# Antibody recognition of a BrnT family toxin

The target was a bacterial BrnT family toxin.

Target sequence: MEVEFDEVKRQQNIDKHGIDLLYGALIFDGLTVEAPDTRNDYGEDRIVAIGFVDDLCIVTVYVQRGSVIRLISTRKGGRRDRRKYEEAISRRGAGA

Starting antibody Fv, numbered sequentially along each chain: VH: EVQLVQSGAEVKKPGESLKISCKGSGYNFTKYFIGWVRQMPGKGLEWMGMIYPRISLKYYSEKFKVQVTISADKSISTAYLQWSSLKASDTAMYYCARAPLENFELLDYWGQGTLVTVSS VL: DIVMTQTPLSLSVTPGQPASISCRSSQSLDNKKIPTRLHWYLQKPGQSPQLLIYEVSNRASGVPDRFSGSGSGTDFTLKISRVEAEDVGVYYCMQSLESPPTFGQGTKVEIK

This is the structural model for those sequences.
């Protein structure tokens, strides 16, 4: 997978969250819980993904552009994010 | 002991393809980035791009994005740098180096280098 | 791109004397949330670069304590308290805050 980002957004993410946007792409090594980002009309199809890097819950916002992933923001997930992930994974297992 | 061992020197003609390799050992290859750095004859160092082999996550310097392809085969702990059509201006030493997850551009251990010479 | 400027470009030092290398970035490398991403490498004659100092002042494994780094903002310094024969080579500073990461042009250190 190839990634890209806006350097200004990468710096803003470090300033705000202390996290490099590229670190947020590491969640795609495992299962992610994803949903469309409908908080605003961004003029593009943003996706919010909850996943993990080792034991750290991470929330990454991205746009899929063909085979390239454009990273928008990355933050540590909180208790609510972890619950969303756990509930979604549990529902998938229950559907088996 | 952490080691990065690169493939041997190459002498090529313009227009030929080339794929050079970087094999990591002494650490968990899938837990680190591998970056590539160019050093043109008598010049300094230029960062080219990197790969996280576990998921083949790639990121390139804009200068090199269309000139080279970075890839990896995690099953043999090896990263690659590849040209589809070499130019004389590609004559340089090429290094691979390892980087940690939290600072993927901090190059902590380096390979010995692969000299690529492109001449008519 | 962040331009990294080293001074001097060449340094000739009597064995046992101190040496100092300056690195200036075209914009501040400071950040409140992460360690400052300014690093130093040494390329000895005929060898690949090796990490010397990371994040301004931390010595890499196996690096003697005669090497020290300091600085903040746009101005950084590498010091060698007593230069030895094995310290000859080209020293590079490098920033890894903004992409692409960029190196200084190098400082060649020689023994006179």
């Amino acid at each position: 997978m190839e990634v890209e980002f806006d350097e200004v957004k990468r710096q803003q993410n470090i300033d705000k969250h202390g996290i490099d946007l590229l670190y947020g792409a590491l969640i795609f090594d495992g299962l992610t819980v994803e949903a469309p980002d409908t908080r605003n009309d961004y003029g593009e199809d943003r996706i919010v993904a909850i996943g993990f890097v080792d034991d750290l819950c991470i929330v990454t916002v991205y746009v899929q552009r063909g085979s390239v992933i454009r990273l928008i923001s990355t933050r540590k997930g909180g208790r609510r994010d972890r619950r969303k992930y756990e509930e979604a994974i549990s529902r998938r297992g229950a559907g088996a | 002991e952490v080691q990065l061992v690169q493939s041997g020197a190459e002498v090529k003609k313009p227009g030929e393809s080339l794929k050079i390799s970087c094999k990591g050992s002494g650490y968990n290859f899938t837990k680190y980035f591998i970056g590539w750095v160019r050093q043109m004859p008598g010049k300094g160092l230029e960062w080219m791009g990197m790969i996280y082999p576990r998921i083949s996550l790639k990121y390139y310097s804009e200068k090199f994005k269309v000139q080279v392809t970075i890839s990896a085969d995690k099953s043999i702990s090896t990263a690659y740098l590849q040209w589809s059509s070499l130019k004389a201006s590609d004559t340089a030493m090429y290094y691979c180096a390892r980087a940690p997850l939290e600072n993927f551009e901090l190059l902590d251990y380096w390979g010995q280098g692969t000299l690529v010479t492109v001449s008519s | 791109d962040i331009v990294m400027t080293q001074t001097p470009l060449s340094l000739s030092v009597t064995p046992g004397q101190p040496a100092s290398i300056s690195c200036r970035s075209s914009q501040s490398l400071d950040n409140k949330k992460i360690p400052t991403r300014l690093h130093w490498y040494l390329q000895k004659p005929g060898q690949s670069p090796q990490l010397l100092i990371y994040e301004v002042s931390n010595r890499a494994s196996g690096v003697p304590d005669r090497f020290s780094g300091s600085g903040s903002g746009t101005d950084f310094t590498l010091k060698i308290s007593r230069v030895e024969a094995e310290d000859v080579g080209v020293y590079y500073c490098m920033q890894s805050l903004e992409s692409p990461p960029t190196f200084g042009q190098g400082t060649k250190v020689e023994i006179k």

All structures and binding outcomes described here were computational predictions, and none was measured.

## The target's first strand and adjoining helix

The first variant changed heavy-chain serine 56 to valine and leucine 57 to glutamate, with light-chain arginine 37 and glutamate 98 both to tryptophan. The calculation strongly disfavored it. Heavy-chain Leu57 had rested against target Met1, Val3 and Ala25; glutamate lost Met1 and brought a charge into nonpolar surroundings, probably at a cost. Light-chain Trp37 also gave up a salt bridge to target Asp20. The starting design remained the incumbent, the best design so far and the basis for further edits.

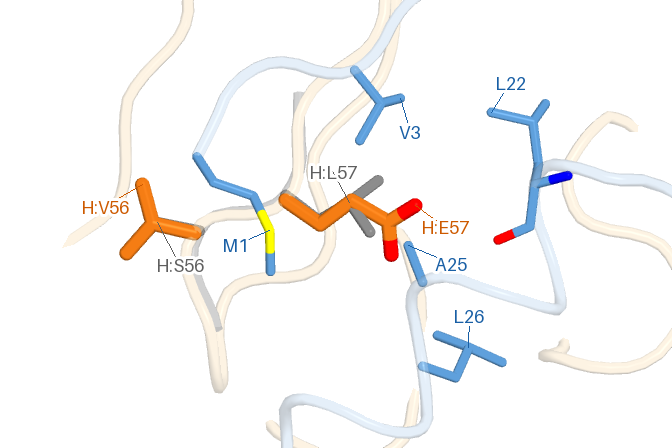
Heavy-chain leucine 57 to glutamate and serine 56 to valine, with old side chains gray, new ones orange, and target Met1, Val3 and Ala25 blue. In every panel, a dashed line is a polar contact in that particular model; only those that persist from model to model count as bonds in the text.

Heavy-chain tyrosine 59 to isoleucine, paired with light-chain glutamate 98 to serine, was expected to reduce affinity. The serine replaced a like-charge encounter with target Glu7 by a hydrogen bond. However, the tyrosine had spanned target Val3, Phe5 and Leu22, and isoleucine reached only Leu22. The lost packing may have outweighed the electrostatic relief.

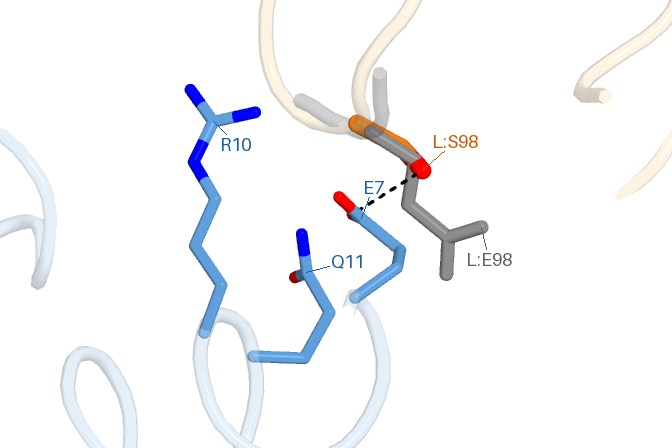
Light-chain glutamate 98 to serine, beside target Glu7, Arg10 and Gln11.

Changing light-chain glutamate 98 to aspartate and serine 99 to lysine was disfavored by the calculation. Aspartate formed a hydrogen bond to target Gln11 but left a negative charge beside Glu7. Lysine preserved the contact with target Phe5 and the backbone hydrogen bond to Glu7 without finding a salt bridge. These contacts did not clearly explain the decline.

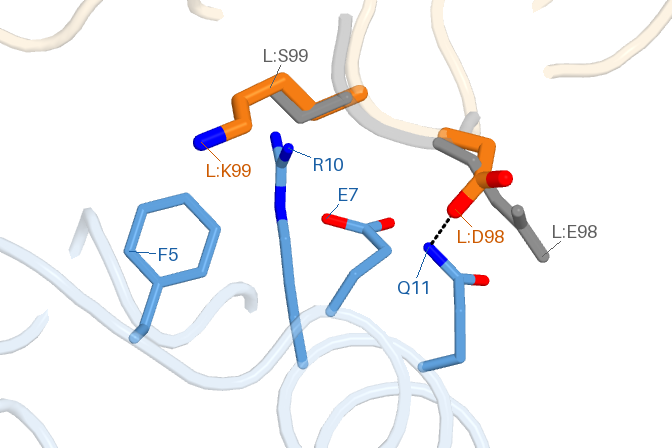
Light-chain glutamate 98 to aspartate and serine 99 to lysine, with target Phe5, Glu7 and Gln11.

The next variant converted heavy-chain leucine 57, heavy-chain phenylalanine 104 and light-chain leucine 97 to histidine, and light-chain isoleucine 34 to glutamine. Predicted affinity fell sharply, and the complex could not be modelled reliably. The original side chains had covered target residues including Val3, Leu22, Gln11 and Ile14, respectively, so making them all more polar plausibly weakened several patches at once.

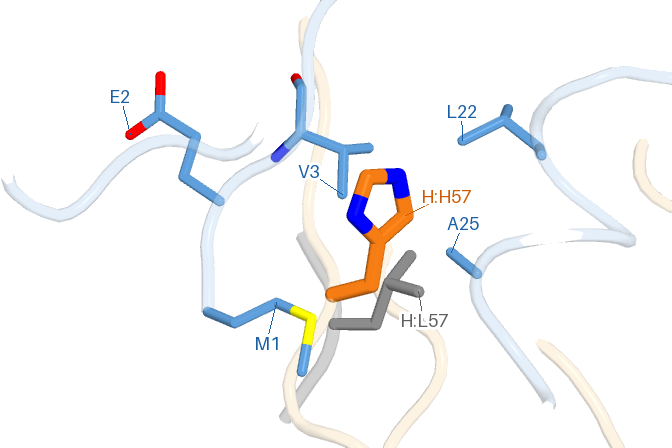
Heavy-chain leucine 57 to histidine, overlaid on the incumbent's pose near target Met1, Val3 and Ala25.

Heavy-chain serine 56 to histidine and leucine 57 to lysine were together strongly disfavored. No dependable binding geometry emerged, leaving the new contacts unknown. As with glutamate earlier, a charged residue at heavy-chain position 57 was probably a poor match for target Met1, Val3 and Ala25.

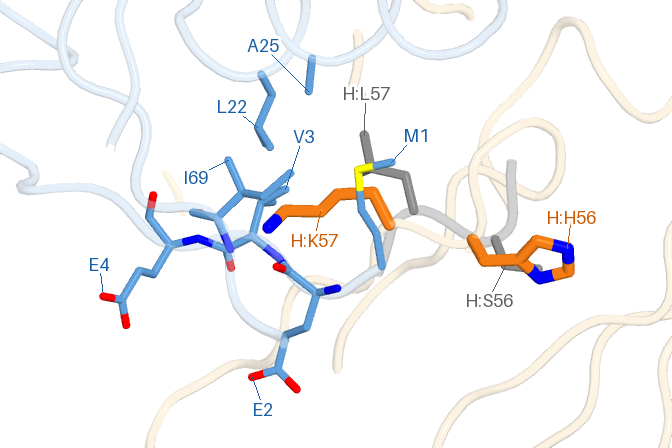
Heavy-chain leucine 57 to lysine and serine 56 to histidine, overlaid on the incumbent's pose near target Met1, Val3 and Ala25.

Heavy-chain lysine 58 to threonine and asparagine 103 to arginine were expected to enhance affinity, and both entered the incumbent. Threonine kept the backbone-to-backbone hydrogen bonds with target Met1 and Val3, and its β-branched side chain may have suited this strand-like pairing. Heavy-chain position 103 made no lasting target contact before or after, while heavy-chain Tyr52 gained a hydrogen bond to target Asp29. Neither edit could be credited alone.

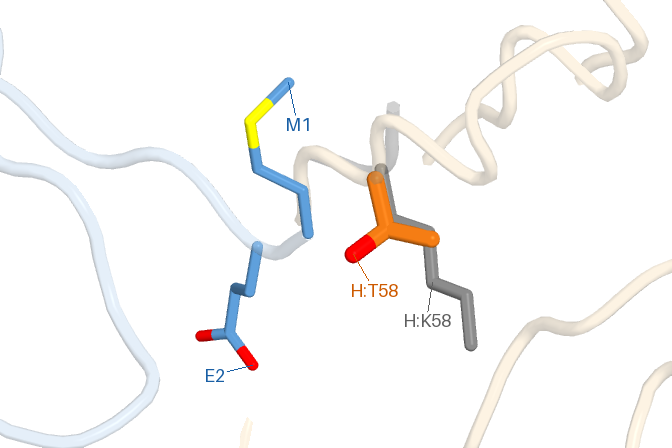
Heavy-chain lysine 58 to threonine, alongside target Met1 and Glu2.

A variant carrying heavy-chain tyrosine 59 to tryptophan and light-chain glutamate 98 to tyrosine was disfavored against this new incumbent. Light-chain Tyr98 lay against target Glu7 and Gln11 without the former repulsion. The bulkier tryptophan, however, kept target Leu22 but lost Phe5. Heavy-chain Tyr52 also lost its bond to target Asp29, and heavy-chain Leu101 its contact with Leu26.

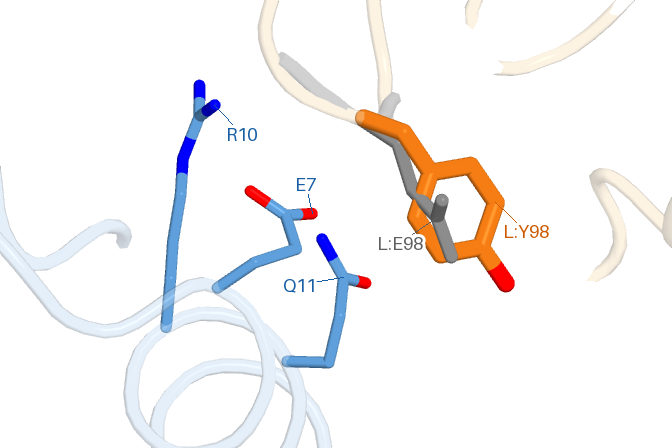
Light-chain glutamate 98 to tyrosine, near target Glu7, Arg10 and Gln11.

Light-chain glutamate 98 to tyrosine appeared again, now with heavy-chain leucine 101 to isoleucine. The calculation favored this pair, and both were carried forward. Isoleucine maintained the contact with target Leu26, while tyrosine leaned on Gln11 and removed the negative charge near Glu7. Heavy-chain Tyr59 regained target Val3, and the backbone of light-chain Leu97 bonded to target Arg10. The contrast suggested that tryptophan had been the preceding variant's liability.

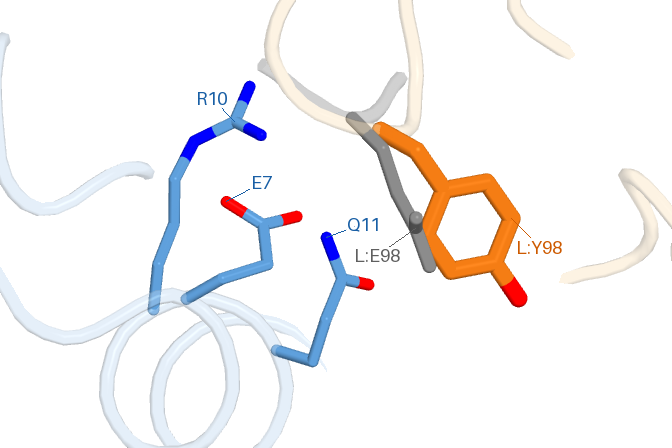
Light-chain glutamate 98 to tyrosine, with target Glu7, Arg10 and Gln11.

## The hydrophobic patch and its polar borders

Heavy-chain arginine 54 to threonine and tyrosine 59 to aspartate were combined with light-chain serine 96 to asparagine and tyrosine 98 to glutamate. A large reduction in affinity was predicted. Threonine could not replace the arginine's salt bridge to target Asp29, and aspartate lost Val3 while placing a carboxylate against Phe5 and Leu22. Stripping water from a charge without supplying a partner is costly and probably contributed.

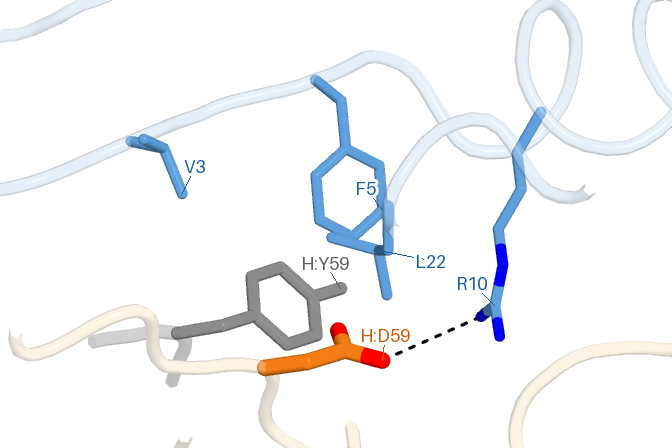
Heavy-chain tyrosine 59 to aspartate, among target Val3, Phe5, Arg10 and Leu22.

The heavy-chain edits isoleucine 55 to valine, leucine 57 to lysine, threonine 58 to leucine and isoleucine 101 to valine were heavily disfavored as a set. The antibody could not be placed with confidence. Lysine was again a suspect, although shortening the isoleucines could also have loosened their fit against target Met1, Phe28 and Leu26.

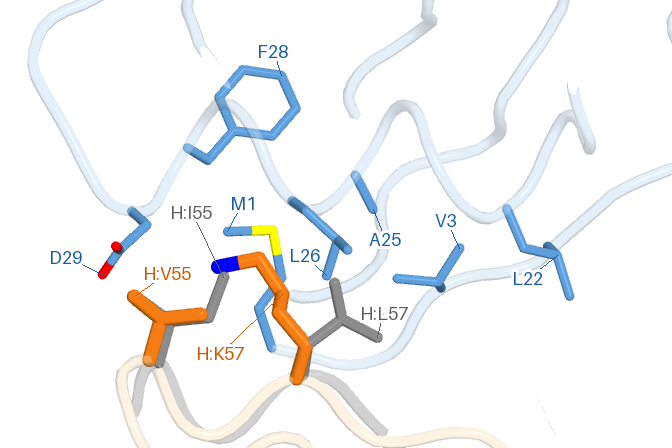
Heavy-chain leucine 57 to lysine and isoleucine 55 to valine, superimposed on the incumbent's pose near target Met1, Val3, Ala25 and Phe28.

Changing heavy-chain phenylalanine 33 to arginine, isoleucine 55 and leucine 57 to valine, and tyrosine 59 to glutamine was expected to reduce affinity greatly. Arginine traded packing against target Leu26 for a salt bridge to Asp20. Heavy-chain Val55 lost target Met1 and Phe28, heavy-chain Val57 retained only Val3, and the glutamine only Phe5. The salt bridge and new packing elsewhere apparently could not compensate for this thinner hydrophobic cover.

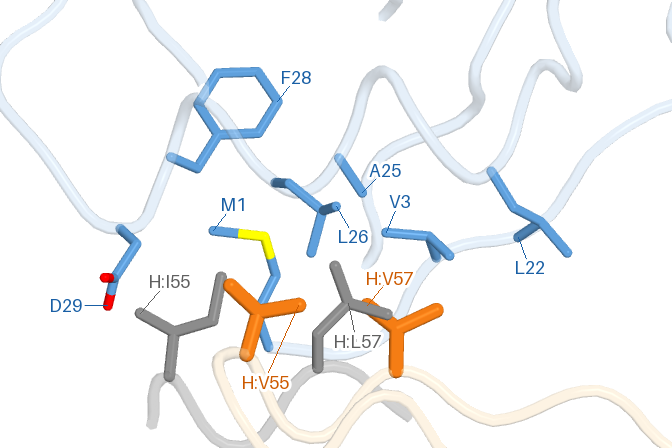
Heavy-chain isoleucine 55 and leucine 57 to valine, facing target Met1, Val3, Leu26 and Phe28.

Another variant changed heavy-chain arginine 54 to tyrosine, serine 56 to isoleucine, leucine 57 to histidine and isoleucine 101 to leucine. The calculation strongly disfavored it and gave no trustworthy pose. The edits removed both the charged partner of target Asp29 and the leucine over Met1, Val3 and Ala25, but their effects could not be separated.

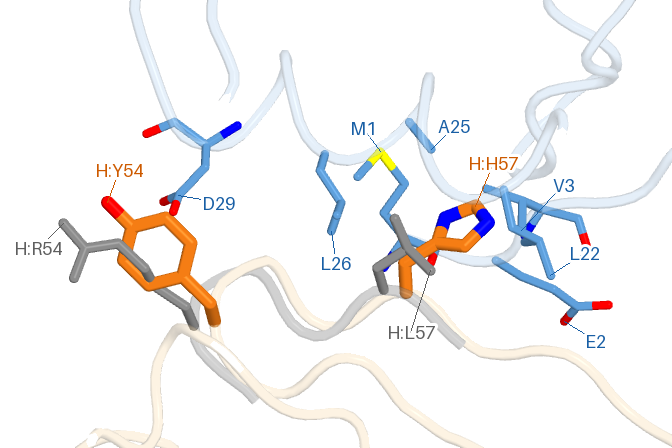
Heavy-chain leucine 57 to histidine and arginine 54 to tyrosine, superimposed on the incumbent's pose near target Met1, Val3, Ala25 and Asp29.

Heavy-chain arginine 54 to serine came with light-chain arginine 37 to glutamine, serine 96 to threonine and serine 99 to threonine. This variant was favored by the calculation and became the incumbent. Light-chain Thr99 kept the serine's contacts while adding packing against target Arg10 and a further hydrogen bond to Glu7, consistent with a side chain offering both a methyl and a hydroxyl. Light-chain Thr96, like its predecessor, only grazed Arg10.

Light-chain Gln37 gave up the salt bridge to target Asp20 but removed a positive charge near Arg10. Heavy-chain Ser54 met target Asp29 through a hydrogen bond in place of a salt bridge. The combination thus improved predicted affinity despite losing ion pairs.

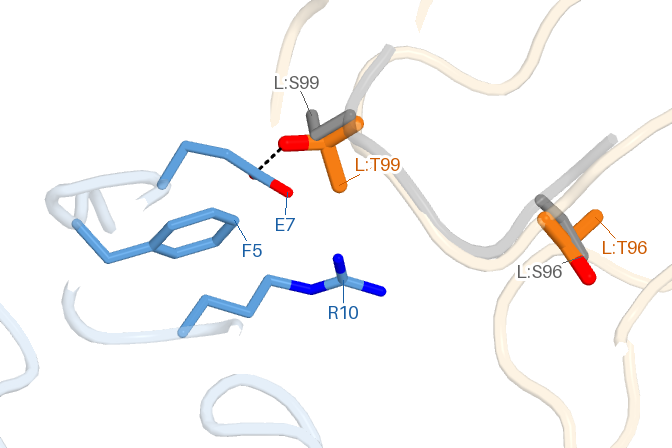
Light-chain serines 99 and 96 to threonine, beside target Phe5, Glu7 and Arg10.

## The surface around target Phe5 and Arg10

Heavy-chain phenylalanine 33 to histidine, leucine 57 to phenylalanine, threonine 58 to valine and tyrosine 59 to arginine were expected to reduce affinity sharply. Heavy-chain Phe57 contacted target Val3, Phe5 and Leu22, the tyrosine's former site, while the arginine paired with target Glu7 close to the like-charged Arg10. Valine lacked the backbone bonds to target Met1 and Val3, and histidine lost Leu26. The heavy-chain loop seemed to have slipped out of register with the target strand.

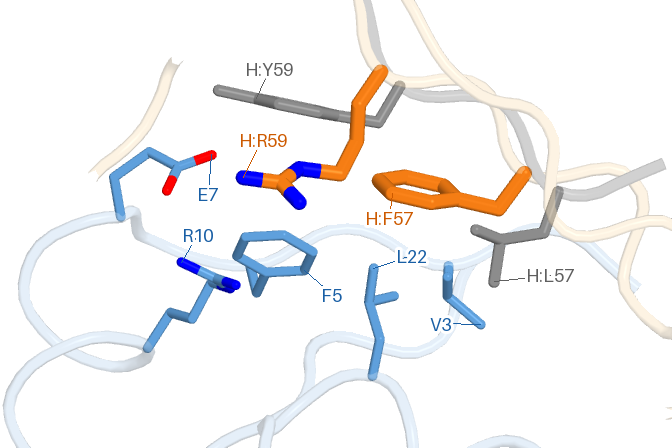
Heavy-chain leucine 57 to phenylalanine and tyrosine 59 to arginine, with the incumbent overlaid on the new pose near target Val3, Phe5, Glu7, Arg10 and Leu22.

Light-chain asparagine 31 to serine accompanied three reversions: heavy-chain serine 54 to arginine, heavy-chain threonine 58 to lysine and light-chain threonine 99 to serine. The calculation disfavored the result. The salt bridge to target Asp29 returned and the backbone pairing persisted. However, light-chain Ser31 lost the hydrogen bond to target Asp15, and light-chain Ser99 lost the extra contacts with Glu7 and Arg10, which may together have mattered more.

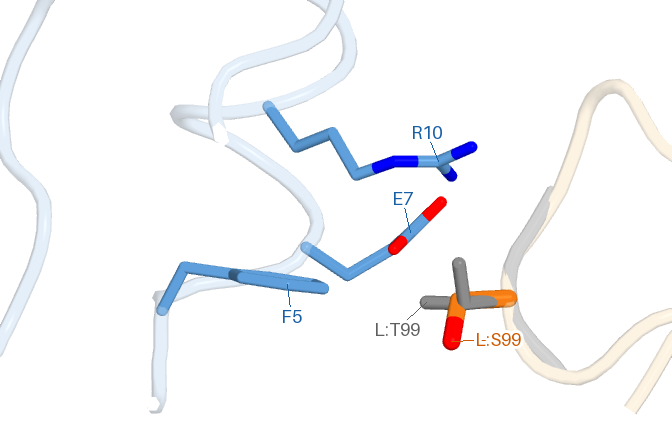
Light-chain threonine 99 to serine, beside target Phe5, Glu7 and Arg10.

With heavy-chain leucine 57 to threonine, tyrosine 59 to leucine and glutamate 102 to leucine, plus light-chain threonine 99 to tyrosine, affinity was expected to fall. Heavy-chain Leu102 found new packing against target Ile19 and Tyr23. Yet heavy-chain Thr57 lost target Met1 and Ala25, heavy-chain Leu59 lost Val3, and light-chain Tyr99 lost Arg10 and the side-chain bond to Glu7. The added surface apparently did not repay these losses.

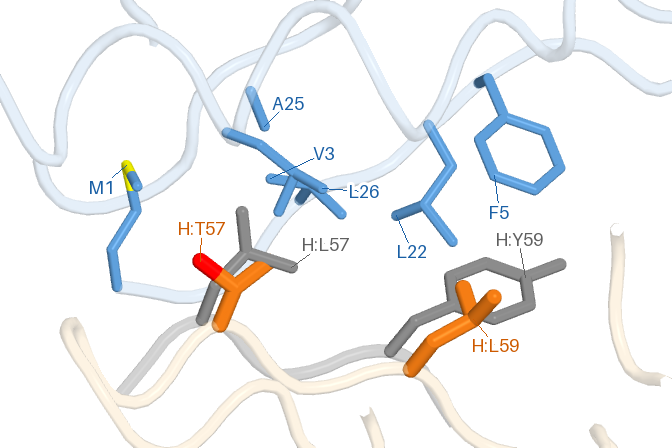
Heavy-chain leucine 57 to threonine and tyrosine 59 to leucine, with target Met1, Val3, Phe5, Leu22 and Ala25.

Heavy-chain serine 54 to lysine with light-chain leucine 97 to phenylalanine was strongly disfavored. Lysine formed a salt bridge to target Asp29, and phenylalanine added packing against Gln11 and Ile14 while retaining the backbone bonds to Arg10 and Gln11. Heavy-chain Tyr52 and Ile101 lost touch with target Asp29 and Tyr23, respectively, but the contacts did not account for so large a decline.

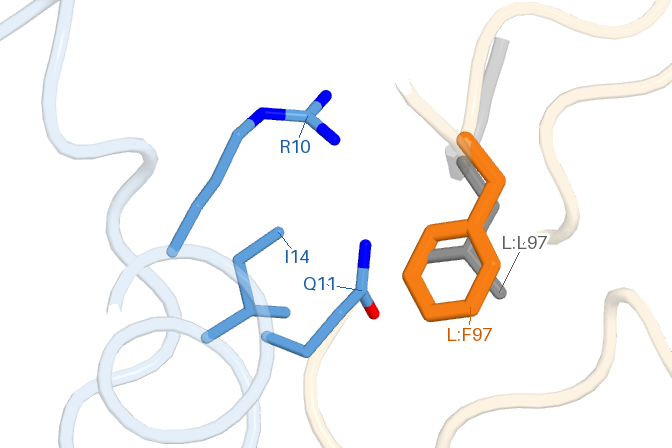
Light-chain leucine 97 to phenylalanine, near target Arg10, Gln11 and Ile14.

## The whole interface

The best design overall was the remaining incumbent, which the calculation strongly favored over the start. It carried heavy-chain Ser54, Thr58, Ile101 and Arg103, with light-chain Gln37, Thr96, Tyr98 and Thr99.

Final sequence: VH: EVQLVQSGAEVKKPGESLKISCKGSGYNFTKYFIGWVRQMPGKGLEWMGMIYPSISLTYYSEKFKVQVTISADKSISTAYLQWSSLKASDTAMYYCARAPIERFELLDYWGQGTLVTVSS VL: DIVMTQTPLSLSVTPGQPASISCRSSQSLDNKKIPTQLHWYLQKPGQSPQLLIYEVSNRASGVPDRFSGSGSGTDFTLKISRVEAEDVGVYYCMQTLYTPPTFGQGTKVEIK

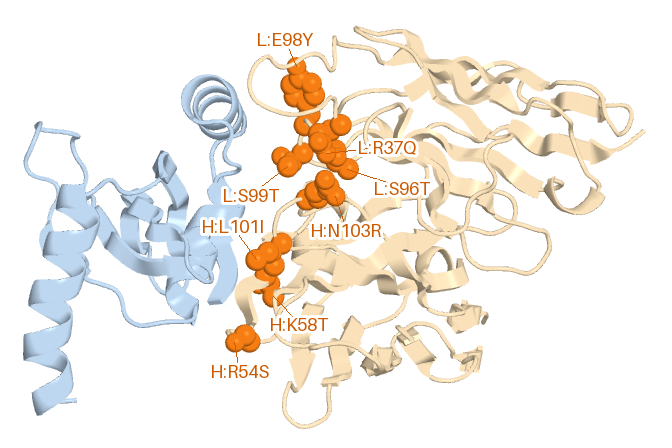
The final complex, with the target pale blue, the antibody pale orange and side chains that differ from the start shown as orange spheres.

The predictions favored a binder that paired its backbone with the target's first strand through heavy-chain positions 56 and 58 and covered the neighboring nonpolar surface. Heavy-chain Ile55 lay over target Met1 and Phe28, and heavy-chain Phe33, Tyr52 and Ile101 surrounded target Leu26. The most consistent preferences were for heavy-chain Leu57 against target Met1, Val3 and Ala25, and heavy-chain Tyr59 across target Val3, Phe5 and Leu22. Every variant replacing either was disfavored, though each also carried other edits.

On the polar borders, the favored combinations used neutral side chains: heavy-chain Ser54 at target Asp29, light-chain Asn31 at target Asp15, light-chain Tyr98 at target Gln11 and light-chain Thr99 at target Glu7 and Arg10. The predictions argued against placing charges on the hydrophobic patch, shrinking or enlarging the residues covering it, disturbing the strand pairing, or leaving like charges beside target Glu7 and Arg10. They preferred close packing and hydrogen bonds to salt bridges gained at their expense.